The target was a fibronectin type-III domain of human interleukin-13 receptor subunit alpha-1. Its binding site combined a largely hydrophobic patch of strands with loops rich in polar and charged residues.

Target sequence: AVTELQCIWHNLSYMKCSWLPGRNTSPDTNYTLYYWHRSLEKIHQCENIFREGQYFGCSFDLTKVKDSSFEQHSVQIMVKDNAGKIKPSFNIVPLTSRV

Starting 94-residue minibinder: SLARLRRLANRSEQIIGLLLLRLQDAEKRGASAASINKIKRMIDYRYNLVDDYERMIKRGNPSDAEIEALMGRMEDAIAEYYAFEAAVEAAHHH

Structure prediction before any mutation:
């Protein structure tokens, strides 16, 4: 699993997630971030992973999620390595967490 | 307890994500309509469980009986998911 997986809503328009590699994880590991929400009707992926210092990160647009009829559901996040060698890491971000 | 119910609801949401990935893969492979519909029903049922949980929290003051009933439904659905995954793994080895 990755460590320090953190996600922040920015003005309820996009989310930026960041993480560090887990213990015993190759620095060459490639990641994909998946996100889903009741209102989106499918799972989405963010493959454009950026680096900021030691952190990996991904940003993605959530404008379709705000003002939805599913406001009580949280945005669900999963980070996986592309080779499938590490345990997936999950995070949950309530829509109200930025109020 | 309510804390345990929240953890089960969170796990159910994670399972929805995993099932959504399986659905995406099954559709790309052209799996049978029966297989695709089974995955869709599993997703829909778990969304209904999470909807029930969210309504319970919004209404407030759930009874112990209401909490226990929903926990049982969620536990059964989680067990069903693990059985489904086991069957998928067995098919891949044949």

Binder helix 1 lay across target Tyr34, Trp36, Ile43, Met78 and Phe90, while helix 2 met target loop residues Arg38, Gln72 and His73. All structures and binding effects were predicted by computation, with nothing measured experimentally. Each variant was built on, and compared with, the template, meaning the best design so far.

## Variant 1

Combining Ile16Tyr in helix 1 with Asp51Tyr in helix 2 made predicted binding far weaker. Ile16 had grazed target Trp36, while Asp51 had formed a salt bridge with target Arg38 and a hydrogen bond with target His73. Losing that charge pair may have mattered, but the complex could not be modelled reliably and neither mutation was isolated.

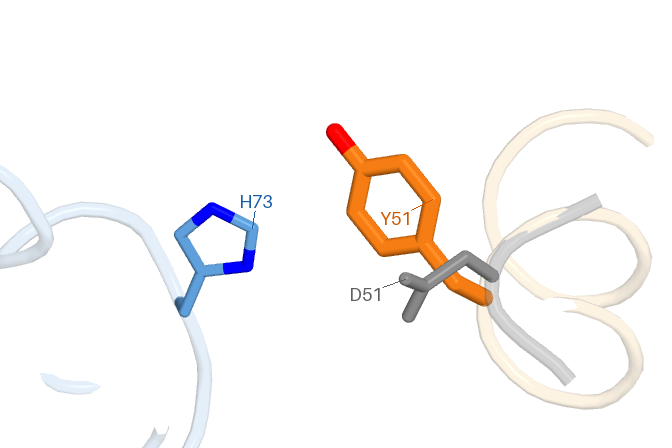
Asp51Tyr near target His73, with the binders superimposed, the old side chain gray, the new one orange and the target blue. In every panel, a dashed line is a polar contact in that particular model; some don't hold up in repeat predictions, and the text doesn't count them.

## Variant 2

Glu13Lys, in helix 1, strengthened predicted binding and entered the template. Both residues made a backbone hydrogen bond to target Trp36 and rested against target Gln76. Binder Asp51 gained packing against target Arg38, but the local contacts did not explain the improvement.

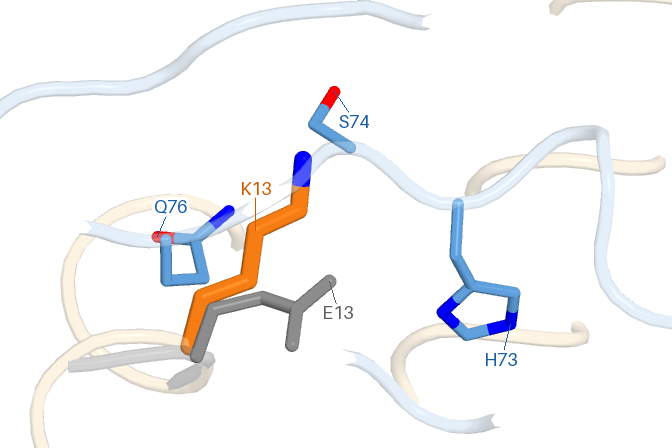
Glu13Lys with target His73, Ser74 and Gln76.

## Variant 3

With Tyr47Arg in helix 2, predicted binding was stronger, and the mutation was kept. Arginine preserved tyrosine's packing against target Arg38 and added a hydrogen bond to the backbone of target Leu40. Reaching the loop with a long donor may have outweighed the neighboring positive charge and the loss of contacts with target His73.

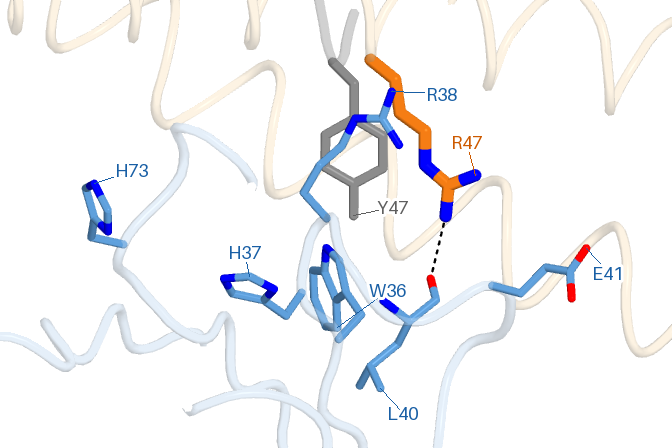
Tyr47Arg with target Arg38, Leu40 and Glu41.

## Variant 4

Asp51Thr weakened predicted binding sharply. The salt bridge and packing with target Arg38 gave way to a hydrogen bond, and helix 1 lost contacts with target Trp36, Gln76 and Ile92. A neutral hydroxyl was apparently a poor substitute for the carboxylate.

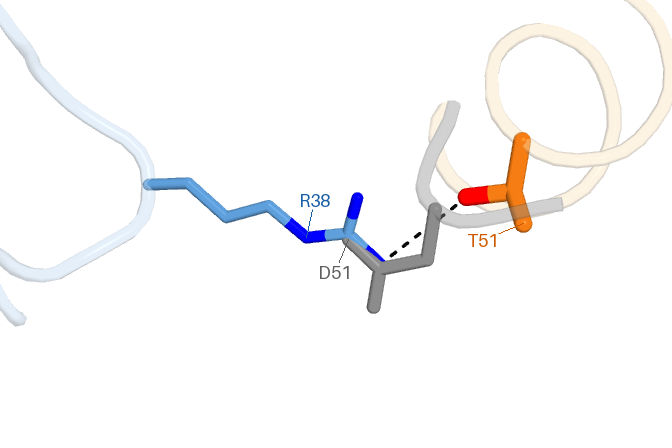
Asp51Thr beside target Arg38.

## Variant 5

Gly17Trp, in helix 1, left predicted binding much weaker. Glycine had lightly brushed target Trp36 and Ile43. No dependable arrangement emerged with tryptophan, suggesting that its large ring lacked room between helix and target.

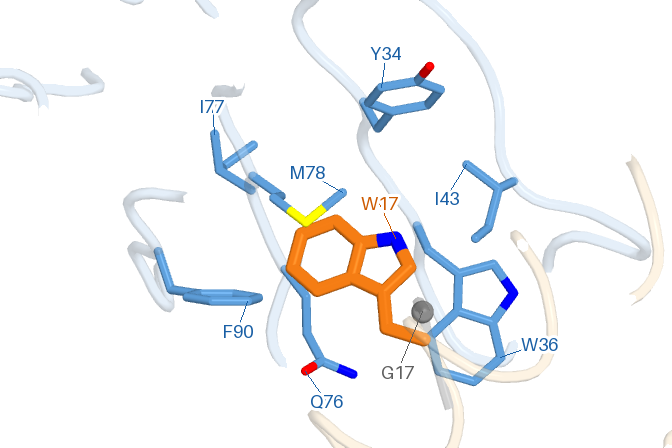
Gly17Trp among target Tyr34, Trp36, Ile43 and Met78.

## Variant 6

Together, Arg47Tyr and Lys58Arg in helix 2 left predicted binding about the same, so the template stood. Tyr47 lost the bond to target Leu40 but engaged target Gln72, and binder Asn48 hydrogen-bonded to target Arg38, possibly compensating. Either basic residue at binder position 58 formed a salt bridge with target Glu71.

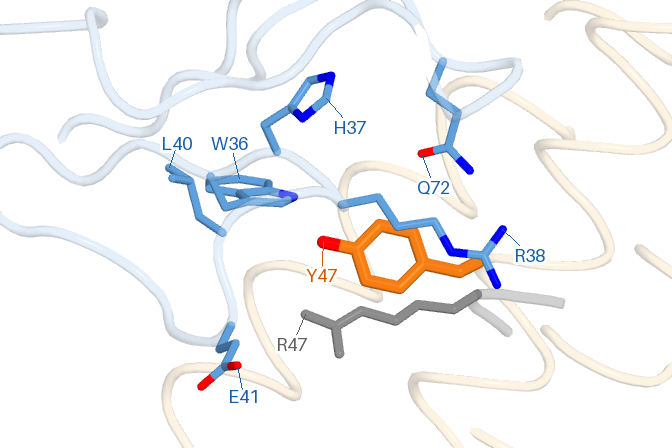
Arg47Tyr with target Arg38, Leu40 and Gln72.

## Variant 7

Leu20Phe, in helix 1, gave weaker predicted binding. The ring kept leucine's contacts with target Trp36 and Ile43 and also reached target Glu41 and Lys42. However, binder Lys13 lost its backbone bond and binder Leu18 left target Phe90, so the extra bulk may have unsettled the helix.

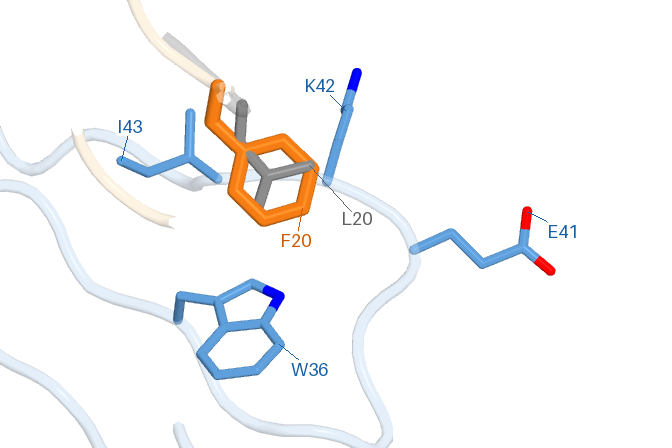
Leu20Phe with target Trp36, Glu41, Lys42 and Ile43.

## Variant 8

Leu18Tyr in helix 1 and Val50Glu in helix 2 strengthened predicted binding, and both were carried forward. Tyr18, like leucine, lay against target Met78 and Phe90, sulfur-bearing and aromatic partners that suit a ring. Val50 had only skimmed target Gln72, whereas Glu50 packed against and hydrogen-bonded to target His73. This variant alone could not apportion the credit.

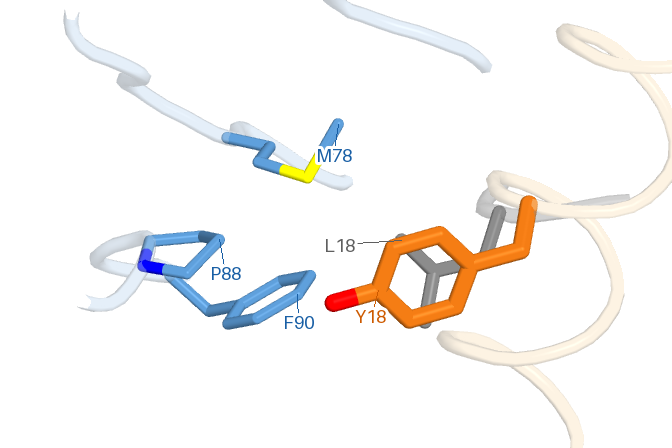
Leu18Tyr with target Met78, Pro88 and Phe90.

## Variant 9

Glu54Leu, in helix 2, made little difference to predicted binding and was not kept. Glutamate had touched target Gln72 and His73, and leucine retained the histidine contact. The negative charge therefore seemed dispensable.

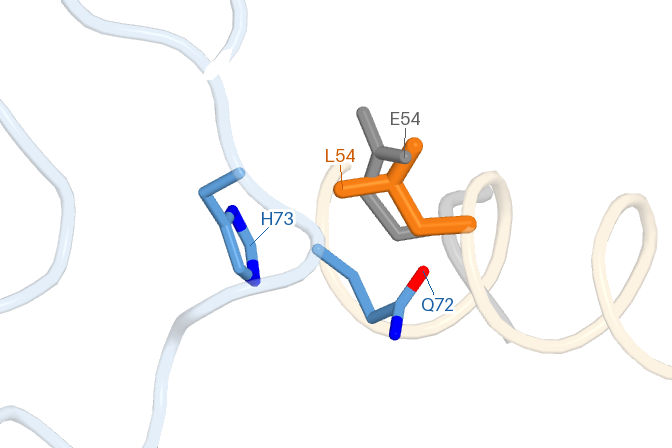
Glu54Leu beside target Gln72 and His73.

## Variant 10

On its own, Arg47Tyr weakened predicted binding. In this template, arginine hydrogen-bonded to the backbones of target Leu40 and Glu41, whereas tyrosine kept only the packing against target Arg38. This supported a role for those bonds, although the hydrogen bond from binder Asn48 returned, evidently without making up the loss.

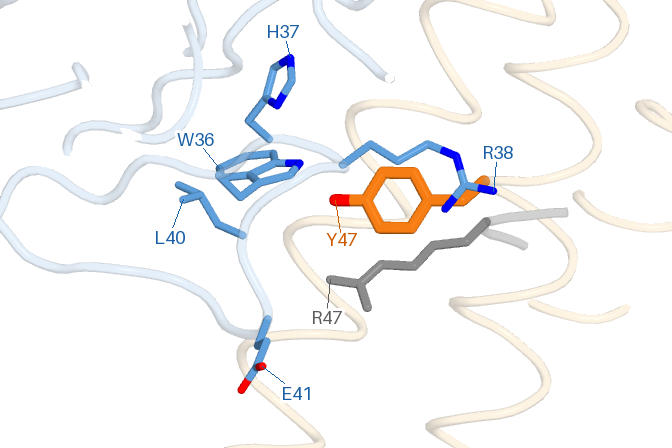
Arg47Tyr with target Arg38, Leu40 and Glu41.

## Variant 11

After Arg47Gln, predicted binding was far weaker. Glutamine still touched target Arg38 but lost the bonds to the loop backbone, perhaps because it is shorter. Helix 1 contacts also rearranged, with binder Gln14 leaving target Phe90.

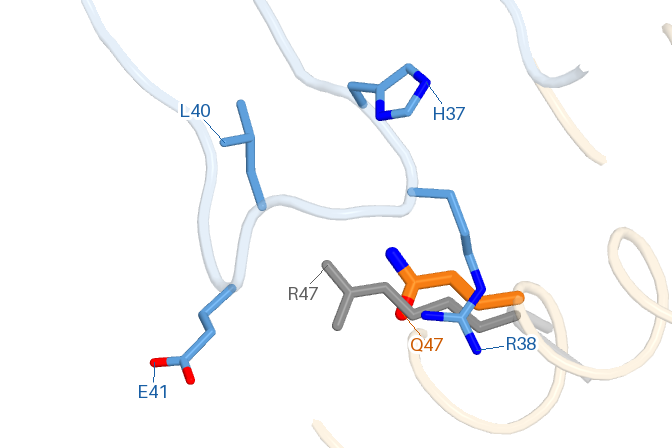
Arg47Gln with target His37, Arg38, Leu40 and Glu41.

## Variant 12

Pairing Leu20Arg with Asp51Tyr greatly weakened predicted binding and yielded no reliable complex. The first put a charge where leucine had nestled against target Trp36, Lys42 and Ile43, and the second removed the acid paired with target Arg38. Either or both could have been responsible.

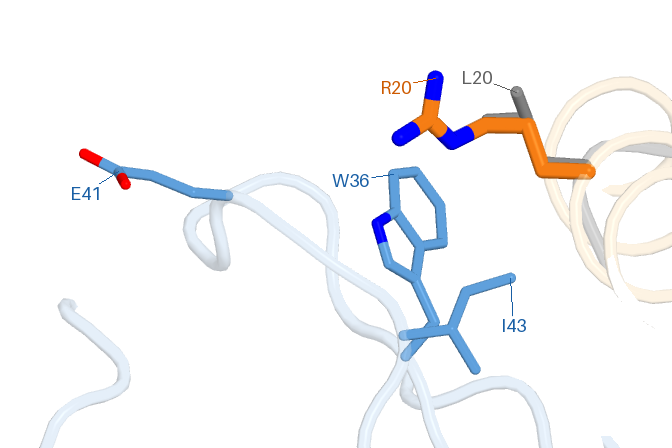
Leu20Arg near target Trp36, Glu41 and Ile43, with the binders superimposed.

## Variant 13

The reversion Glu50Val left predicted binding essentially unchanged, and Glu50 stayed. Valine lost the hydrogen bond to target His73 and scarcely reached its ring. Because Tyr18 remained, the gain in variant 8 probably came mainly from Leu18Tyr.

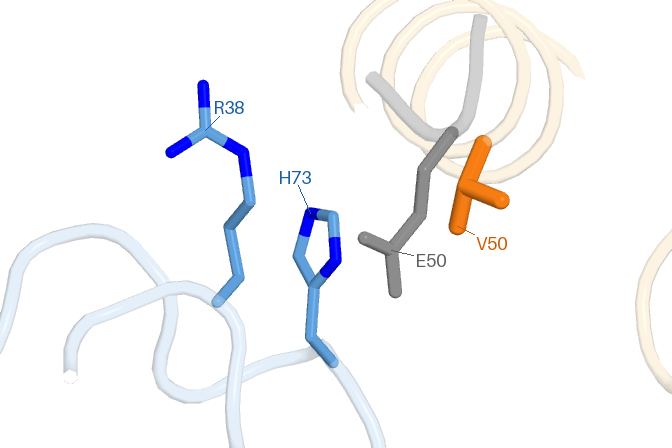
Glu50Val with target Arg38 and His73.

## Variant 14

Arg47Gln plus Asp51Thr produced weaker predicted binding. The binder sat differently, with Gln47 meeting target His73, Ser74 and Gln76, and Thr51 finding no stable partner. Both positions had left target Arg38, and the new placement might explain why the pair cost less than either mutation had alone.

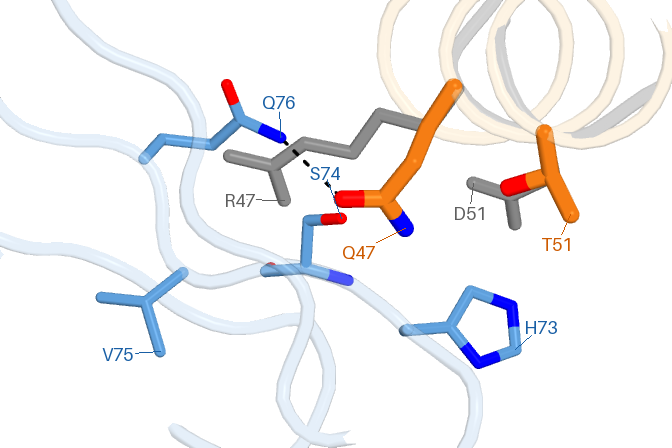
Arg47Gln and Asp51Thr with target His73, Ser74 and Gln76, with the binders superimposed.

## Variant 15

When Arg47Tyr accompanied Glu54Leu, predicted binding held roughly level, and the template was retained. Tyr47 traded the bonds to target Leu40 and Glu41 for a backbone hydrogen bond to target Arg38, while Leu54 preserved packing against target Gln72 and His73. Tyrosine's cost thus appeared to depend on its surroundings.

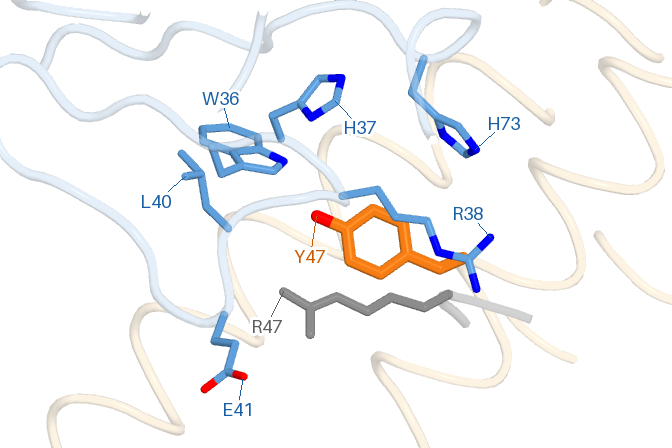
Arg47Tyr with target Arg38, Leu40, Glu41 and His73.

## Variant 16

Lys13Gly had no clear effect on predicted binding, so lysine stayed. Glycine lost the packing against target Gln76 but kept the backbone bond to target Trp36, which needs no side chain. The earlier gain here may have owed more to removing glutamate than to adding lysine.

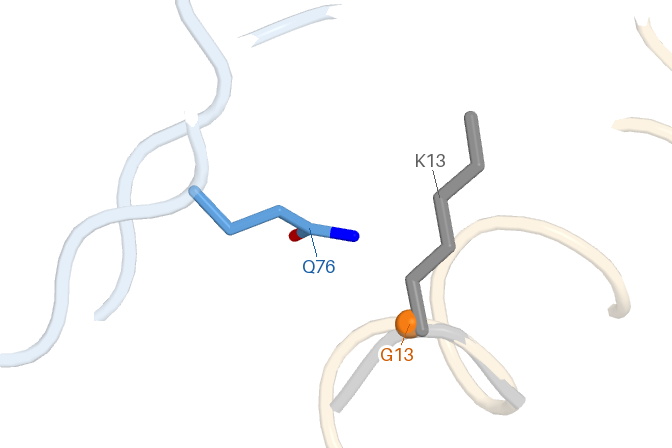
Lys13Gly beside target Gln76.

## Variant 17

Arg47Tyr with Glu54Gly made predicted binding much weaker. Tyr47 kept only its packing against target Arg38, and Gly54 gave up packing against target Gln72 and His73. The contrast with variant 15 suggested that binder position 54 needed a side chain, for contact or for helix stability, at least alongside Tyr47.

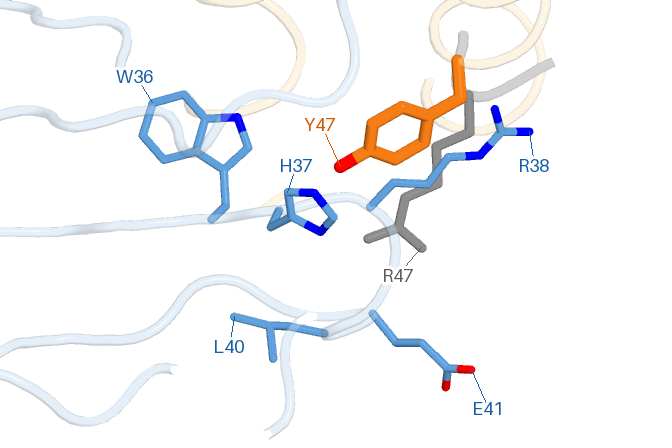
Arg47Tyr with target Trp36, Arg38, Leu40 and Glu41.

## The final design

Variant 8 was the best overall, carrying Glu13Lys, Leu18Tyr, Tyr47Arg and Val50Glu. Its interface was modelled confidently, and its predicted binding was far stronger than that of the starting design.

Final sequence: SLARLRRLANRSKQIIGYLLLRLQDAEKRGASAASINKIKRMIDYRRNLEDDYERMIKRGNPSDAEIEALMGRMEDAIAEYYAFEAAVEAAHHH

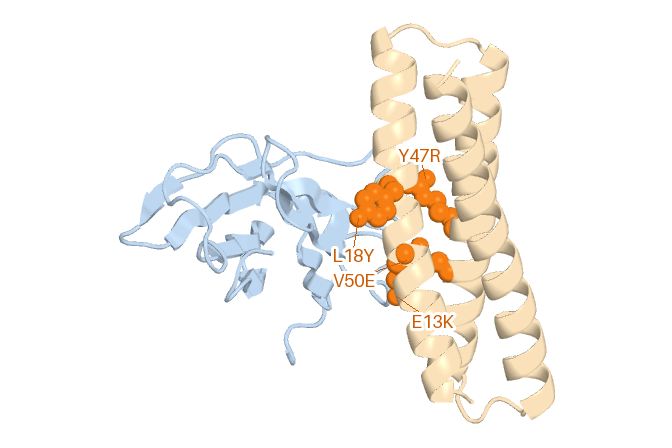
The final complex, with the target pale blue, the binder pale orange and the mutated side chains as orange spheres.

On binder helix 1, the predictions favored a close, mostly hydrophobic fit: tiny Gly17 and medium-sized Leu20 by target Trp36 and Ile43, and aromatic Tyr18 on target Met78 and Phe90. Binder position 13 supplied a backbone hydrogen bond and accepted lysine or glycine. Binder Asn10, Gln14 and Leu21 added packing but were never varied.

On binder helix 2, they favored an acid at position 51 to pair with target Arg38, and a long donor, arginine, at position 47 to reach the backbone of target Leu40 and Glu41. Binder position 50 tolerated glutamate or valine, and position 54 glutamate or leucine. The predictions argued against giving the binder glutamate at 13, added bulk at 17 or 20, glutamine at 47, a neutral residue at 51 and, probably, glycine at 54.